User: My target is the UPF0250 protein SO_1163 from Gammaproteobacteria, or possibly one domain of it. The site spans its N-terminal segment, a helix face and nearby strands, including the C-terminal one. My binder is a nanobody.

Target: MLNTKFDELMEFPCAFPFKVVGDAHETLTDRVVAVVQKHAPGDYSPTVKASSKGSYYSVTIRVTVTSKDHIETLYTELANIEGVRRVL

Starting binder: QVQLQESGGGLVQAGGSLRLSCAASGTNFIILEMGWYRQAPGKERELVASINIIGLRFYADSVKGRFTISRDNAKNTVYLQMNSLKPEDTAVYYCAVYVLPPSRGGQPPYYWGQGTQVTVSS

Structure prediction before any mutation:
């Protein structure tokens, strides 16, 4: 894991901008929202952008996070979604 | 802000190896992802390899099995070990970091290194 200073630089709760890049599939956004809802229930309006060749979707979702552990859980669970290649 | 110091490029014969390094320094930033992009003349800049905050690695198909990204957390440094180099790997290689800014709005910016030339001769 990269050396990060979440505890020193962030005041919780705060909005955190997750970006999920995965294989282009019509269900990707719903699967991302389902993971987020499990760990941070709320109303979400994710944005989706296709890659220039259409092979990948990029889903951006802003999530209110409450701790460093909450952020790390979301990164881990988003990365476990089938077809996800990168989580930023 | 974030400053990037790249090293390790150069001229190498096909089949050879190079190791690129990129050290990130500065204050008041959180690195969400570090990685390497490359750009050959007349081509778009492409992502080669990256590693995110939880250690998830990505590789372009063209380099899988030949390149390895790694990091040194104590030094905020990322490395790209490039083995079995081919002439088509010739490009300027850029270190890039994806950074959570101190402000709560907007899209996180990328910071880019100056680039280091890698030339693979046959």
């Amino acid at each position: 894991m990269l050396n990060t200073k979440f505890d020193e630089l962030m005041e919780f709760p705060c909005a955190f901008p997750f970006k999920v890049v995965g294989d282009a599939h019509e269900t990707l956004t719903d699967r991302v929202v389902a993971v987020v809802q499990k760990h941070a229930p709320g109303d979400y309006s994710p944005t989706v952008k296709a890659s220039s060749k259409g092979s990948y979707y990029s889903v951006t979702i802003r999530v209110t996070v409450t701790s460093k552990d909450h952020i790390e859980t979301l990164y881990t669970e988003l990365a476990n979604i089938e077809g996800v290649r990168r989580v930023l | 802000q974030v400053q990037l110091q790249e090293s390790g490029g150069g001229l190498v014969q096909a089949g050879g190896s190079l190791r690129l390094s990129c050290a990130a320094s500065g204050t008041n930033f959180i690195i969400l992802e570090m990685g390497w992009y490359r750009q050959a003349p007349g081509k778009e800049r492409e992502l080669v390899a990256s590693i995110n905050i939880i250690g998830l690695r990505f590789y372009a198909d063209s380099v899988k099995g030949r390149f390895t990204i790694s990091r040194d957390n104590a030094k905020n440094t990322v490395y790209l070990q490039m083995n079995s180099l081919k002439p088509e790997d010739t490009a300027v290689y850029y270190c890039a970091v994806y950074v959570l800014p101190p402000s709560r709005g907007g899209q996180p910016p990328y910071y880019w290194g100056q680039g280091t030339q890698v030339t693979v001769s046959s």

How do they meet?

Model: All structures and binding outcomes here are computed, not measured. Numbering runs sequentially along each chain, without an antibody scheme.

In the binder's CDR1 loop, Ile30 and Leu32 cover hydrophobic surface, while Glu33 forms a salt bridge with target Arg86. In CDR2, Ile53 and Ile54 lie against the target's N-terminal segment and Tyr75. In CDR3, Leu100 meets target Met10, Phe16 and Pro17. Each step mutates the incumbent, the best binder so far.

User: Suppose E33D/I54L/G106N were present. Glu33 contacts target Arg86 and Leu88, Ile54 meets target Met1 and Tyr75, and CDR3's Gly106 grazes target Arg62. Would this become a poorer binder?

Model: No, a better one is predicted, and it becomes the incumbent. Asp33 keeps the salt bridge, Leu54 adds target Thr4 and Glu72, and Asn106 has no lasting contact. Binder Ser50 and Tyr110 gain hydrogen bonds to target Arg86 and Lys19, respectively. Fuller packing may help, but no single mutation can take the credit.

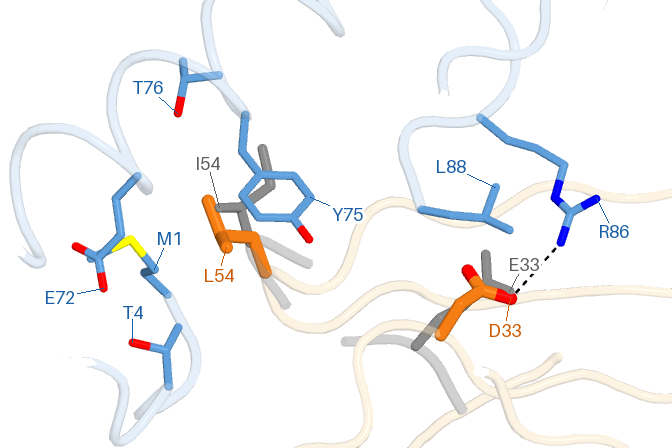
I54L and E33D, with old side chains gray, new ones orange, and target residues, including Tyr75 and Arg86, blue. Only one of the repeated predictions is pictured each time, with dashes for its possible hydrogen bonds; the discussion ignores those that don't recur across predictions.

User: Binder Leu32 now rests on target Phe6 and Phe16. What's the effect of L32F on binding?

Model: Negative, and strongly so in the prediction. Phe32 meets target Tyr75 and Leu88 instead, the binder shifts, and its Ile53 loses its packing. The ring is probably too bulky for the space leucine fills.

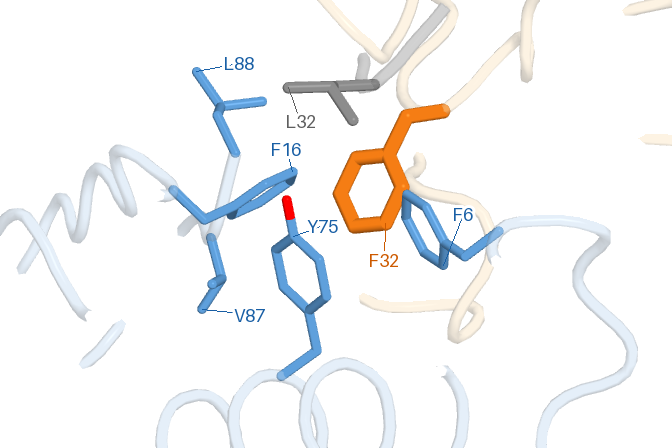
L32F among target Phe6, Phe16, Tyr75 and Leu88.

User: Would you expect L32D/L54R/G105I to loosen the binder's hold? The leucines cover target residues including Phe6 and Tyr75, while CDR3's Gly105 has no regular partner.

Model: Yes, the predicted hold loosens greatly. No reliable bound arrangement emerges, so new contacts can't be assigned. Putting charges against largely hydrophobic surface is a plausible cause, since burying them strips away their water.

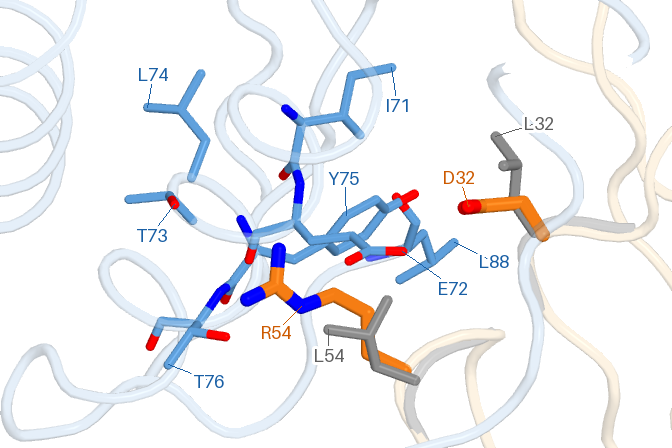
L54R and L32D laid onto the incumbent's pose, near target Glu72, Tyr75 and Leu88.

User: Phe29, in CDR1, makes no consistent target contact. Is binding impaired by F29I?

Model: No, it's predicted to be preserved, and the incumbent stays. Ile29 just brushes target Leu9. Binder Leu32 gains target Leu88, while binder Tyr110 loses its hydrogen bond. Position 29 seems peripheral.

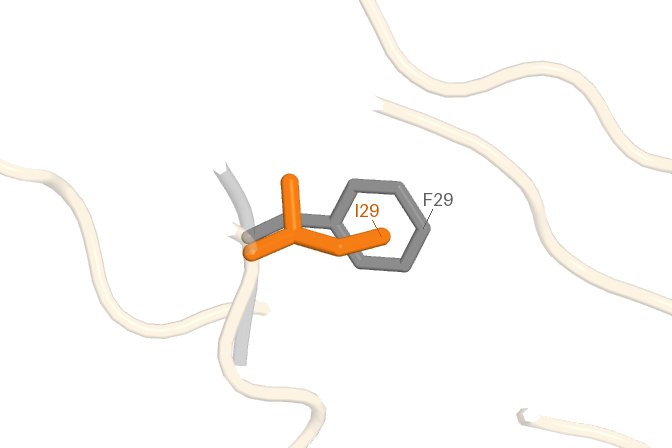
F29I, with no target residue close enough to draw.

User: How would you describe the impact of L54I/Y98I/G105W? Leu54 touches target Met1, Thr4, Glu72 and Tyr75, CDR3's Tyr98 touches target Leu88, and Gly105 is free.

Model: Negative, most likely, going by the prediction. Ile54 retains only target Tyr75, and Ile98 keeps target Leu88. Trp105 reaches target Phe16 and Pro17 and makes a backbone hydrogen bond to target Arg62, but binder Leu100 loses that proline. The additions apparently fail to offset the losses.

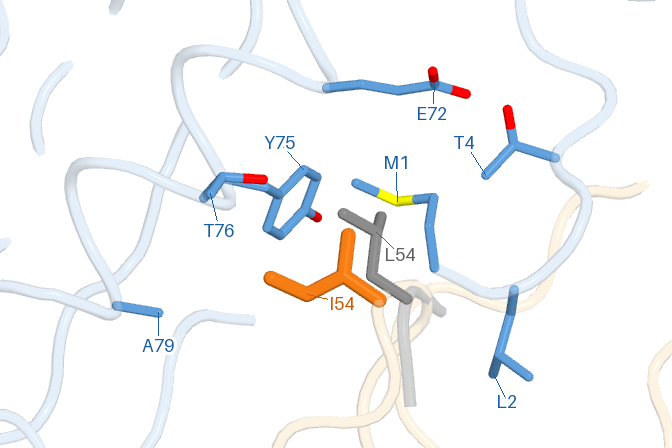
L54I beside target Met1, Thr4, Glu72 and Tyr75.

User: Should I expect D33F/I53Y/L100A to boost binding? Asp33 pairs with target Arg86, Ile53 lies on target Thr4, Phe6 and Tyr75, and Leu100 covers target Met10, Phe16 and Pro17.

Model: No, expect a steep decline. The binder has no dependable modelled placement. A lost charge pair, crowding at 53 and reduced packing at 100 could each contribute.

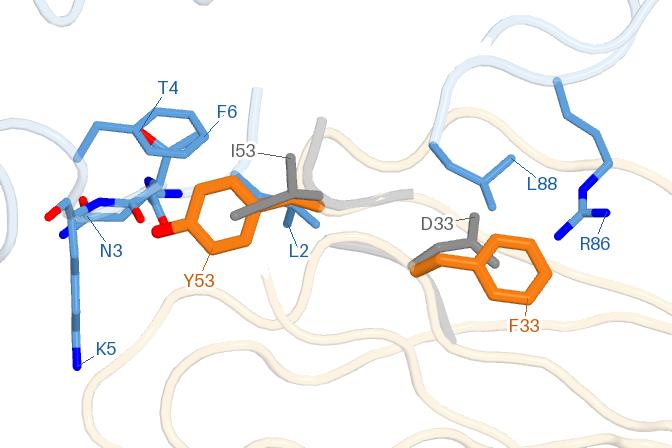
I53Y and D33F laid onto the incumbent's pose, with target Thr4, Phe6, Arg86 and Leu88.

User: Suppose I53G/L100I/N106Y were present, replacing those same two packing residues and the unengaged Asn106. Would the binder be poorer?

Model: Yes, a much poorer one is predicted. Gly53 merely grazes target Leu2, Ile100 keeps only target Phe16, and Tyr106 finds no partner. Removing the side chain at 53 probably leaves a hydrophobic gap, though this step doesn't isolate it.

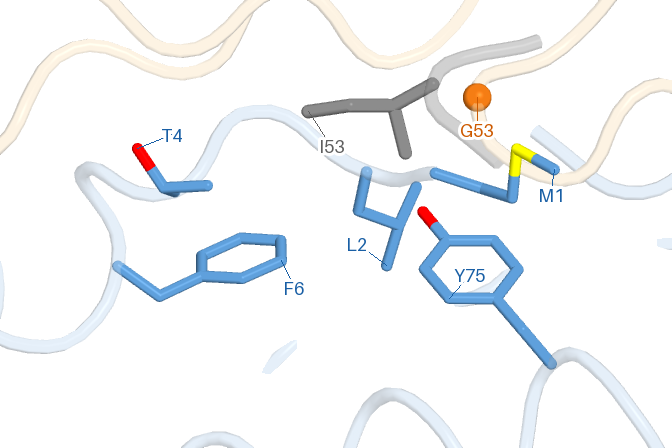
I53G with target Leu2, Thr4, Phe6 and Tyr75.

User: CDR2's Leu56 lightly touches target Ala79, Arg85, Arg86 and Val87. What does L56D do to binding?

Model: Negative, by a large computed margin. Despite the nearby arginines, Asp56 makes no stable contact. The binder moves, losing contacts from its Leu32 to target Phe6 and its Ile53 to target Thr4. Even light nonpolar contact may help seat this loop.

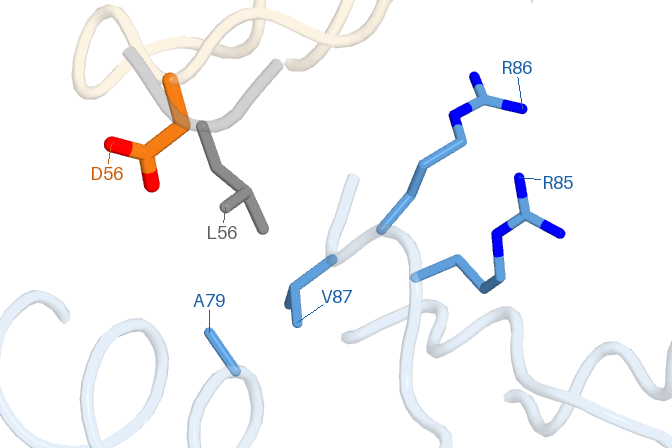
L56D near target Ala79, Arg85, Arg86 and Val87.

User: CDR3's Tyr110 hydrogen-bonds to target Lys19. Would you expect Y110D to loosen the hold?

Model: Yes, it's predicted to loosen. Asp110 forms no salt bridge with the lysine, presumably because it is too short. Contacts also rearrange elsewhere, with binder Leu100 leaving target Pro17.

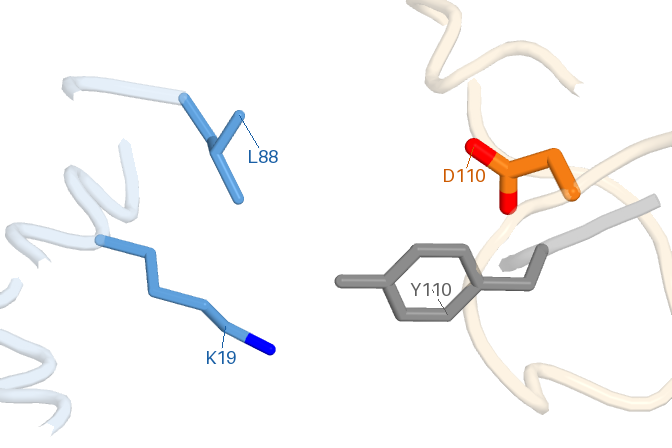
Y110D with target Lys19 and Leu88.

User: In the incumbent, CDR3's Pro108 has no persistent target contact. Is binding impaired by P108S?

Model: Not at all; predicted binding is enhanced, and P108S joins the incumbent. Ser108 has no steady partner either, and binder Tyr110 loses its hydrogen bond to target Lys19. The contacts don't explain the gain; perhaps removing proline lets the loop settle differently.

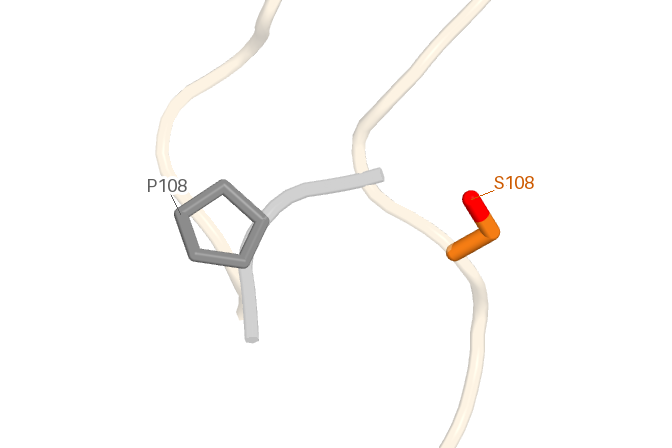
P108S, with the old binder laid onto the new pose and no target residue near enough to draw.

User: Binder Asp33 still pairs with target Arg86 and touches target Leu88. How would you describe the impact of D33H?

Model: Most likely very negative, with no trustworthy bound structure predicted. Histidine is larger and lacks the negative charge, so this lone mutation suggests that the salt bridge anchors the interface.

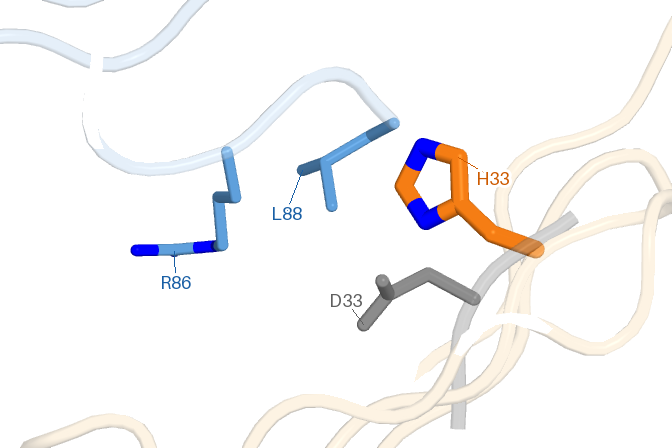
D33H beside target Arg86 and Leu88.

User: CDR2's Arg57 doesn't consistently touch the target. Should I expect R57P to boost binding?

Model: Yes, a boost is predicted, and R57P is carried forward. Pro57 also stays off the target, but binder framework residue Glu44 gains a salt bridge with target Lys53. Proline restricts the backbone and may steady CDR2 in a useful shape.

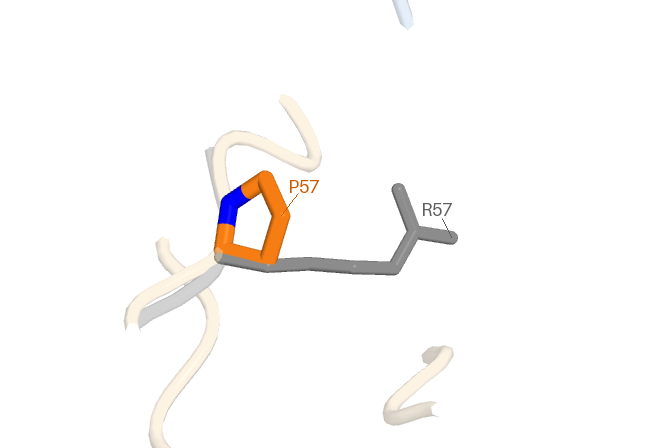
R57P, with no target residue within drawing distance.

User: Binder Tyr110 now only brushes target Lys19 and Leu88. Suppose Y110D were present in this incumbent. Would it become a poorer binder?

Model: Yes, far poorer in the prediction. Asp110 again finds no partner. The binder's Glu44 salt bridge disappears, and its Leu54 loses target Met1 and a backbone hydrogen bond, despite some new contacts elsewhere. Tyrosine may support the overall seating more than its light contacts suggest.

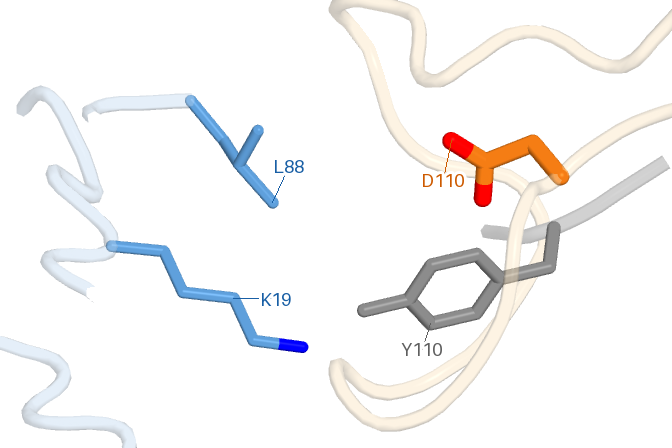
Y110D near target Lys19 and Leu88.

User: Binder Leu54 lies against target Met1, Thr4, Glu72 and Tyr75, and shares a backbone hydrogen bond with target Leu2. What's the effect of L54N?

Model: Negative, with a large predicted loss. Asn54 keeps target Tyr75 and hydrogen-bonds to target Thr76, but the other contacts go and the binder shifts. A polar bond seems a poor trade for leucine's packing.

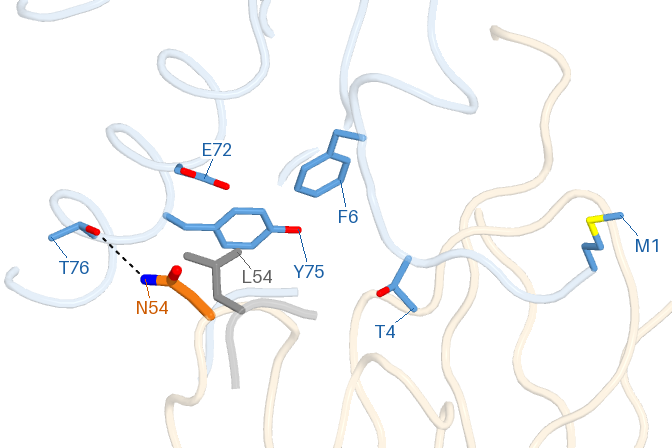
L54N among target Met1, Thr4, Glu72, Tyr75 and Thr76.

User: Would you expect L54I alone, replacing that same leucine, to loosen the hold?

Model: Yes, the modelled hold loosens. Ile54 touches target Leu2, Glu72 and Tyr75, but loses target Met1, Thr4 and the backbone bond. Isoleucine is similarly hydrophobic but branches closer to the backbone, so shape probably matters.

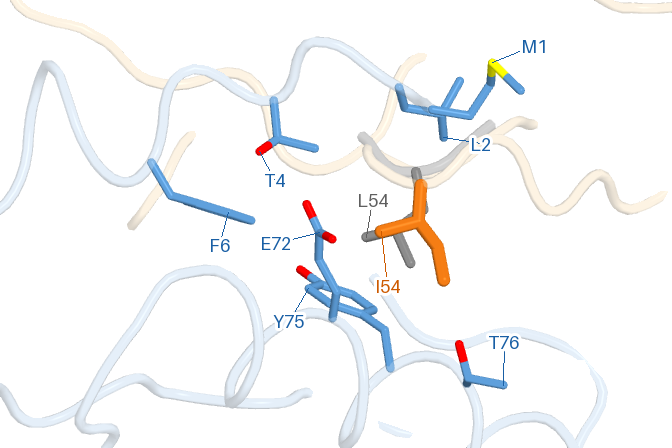
L54I with target Met1, Leu2, Thr4, Glu72 and Tyr75.

User: Binder Tyr98 now leans on target Lys19 and Leu88. Is binding impaired by Y98H?

Model: Yes, it's predicted to be impaired. His98 keeps only the leucine, and binder Glu44 loses its salt bridge. The larger tyrosine ring may span this surface better.

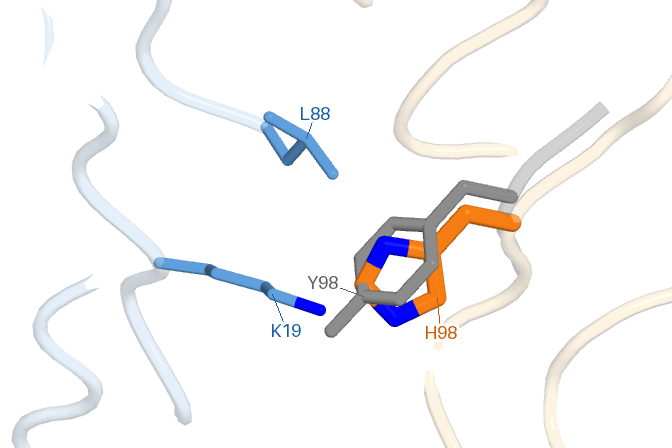
Y98H beside target Lys19 and Leu88.

User: CDR2's Phe58 lies against target Arg85 and Arg86. How would you describe the impact of F58Y?

Model: Negligible, according to the prediction, so the incumbent keeps Phe58. Tyr58 contacts the same arginines, suggesting that the ring does the work and the hydroxyl adds little.

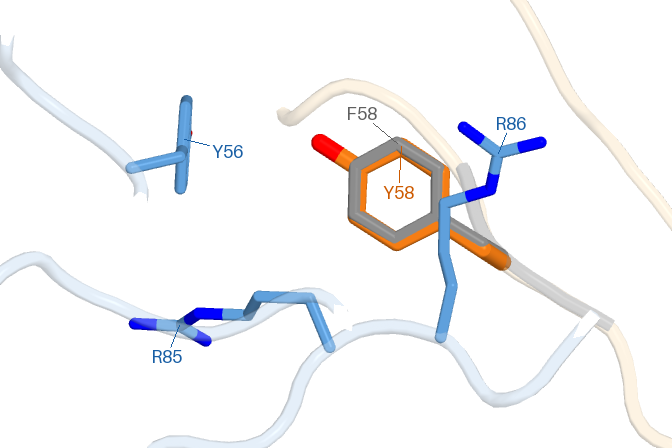
F58Y with target Tyr56, Arg85 and Arg86.

User: Should I expect D33T/G55R/L100G to boost binding? Asp33 contacts target Arg86 and Leu88, CDR2's Gly55 grazes target Leu2, and Leu100 covers target Phe16 and Pro17.

Model: No, expect a sharp decline. Thr33 keeps target Leu88 without the salt bridge, Arg55 skims target Met1, and Gly100 scarcely reaches target Pro17. The binder shifts, plausibly because a charge pair and a hydrophobic contact vanish together.

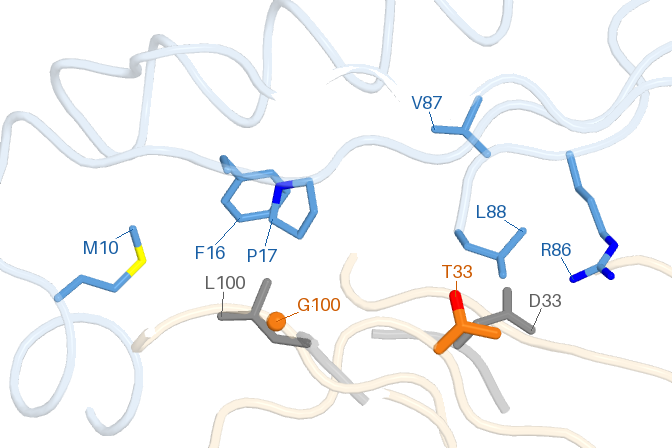
D33T and L100G with target Phe16, Pro17, Arg86 and Leu88.

User: Suppose I30L/L54V/G55A were present. Ile30 touches target Leu9, while Leu54 and Gly55 sit against the target's N-terminus as before. Would the binder be poorer?

Model: Yes, a poorer one is predicted. Leu30 adds target Phe6, but binder Leu32 loses it. Val54 retains only target Glu72 and Tyr75, and Ala55 has no lasting contact. Valine's shorter reach fits the other results at 54, although all three mutations may contribute.

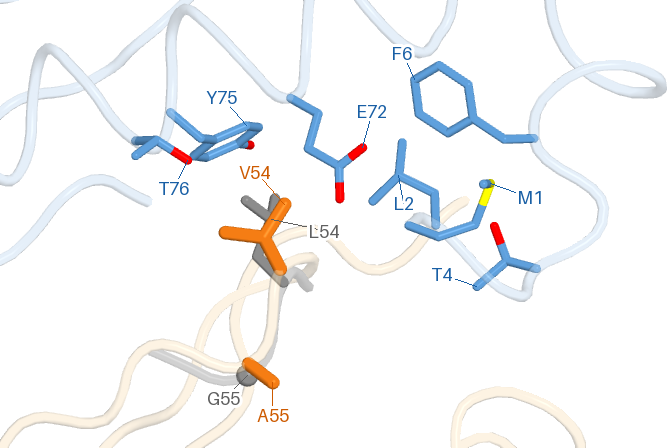
L54V and G55A near target Met1, Leu2, Glu72 and Tyr75.

User: Which design is best overall?

Model: The incumbent carrying E33D/I54L/R57P/G106N/P108S. It is predicted to bind far better than the start, with a confidently modelled interface.

Final binder: QVQLQESGGGLVQAGGSLRLSCAASGTNFIILDMGWYRQAPGKERELVASINILGLPFYADSVKGRFTISRDNAKNTVYLQMNSLKPEDTAVYYCAVYVLPPSRGNQSPYYWGQGTQVTVSS

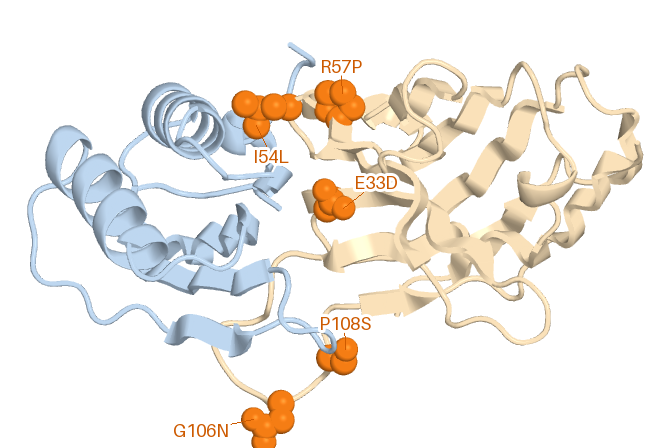
The final complex, with the target pale blue, the binder pale orange, and side chains that differ from the start as orange spheres.

User: What does this target want from a binder?

Model: The predictions favor an acidic residue at binder position 33, facing target Arg86, with binder Ser50 and an aromatic ring at 58 around the same arginine. They favor fitted aliphatic side chains on the hydrophobic surface: Leu32 against target Phe6 and Phe16, and especially Leu54 between the target's N-terminus and Tyr75. Binder Ile53 and Leu100 also appear useful, though they change only in combinations.

They also favor keeping binder Leu56, Tyr98 and Tyr110, along with Pro57 and Ser108, which seem to help indirectly. They disfavor extra bulk at 32, losing the charge at 33, polar or beta-branched residues at 54, and aspartate at 56 or 110, where a nearby positive target residue is not enough to produce a salt bridge.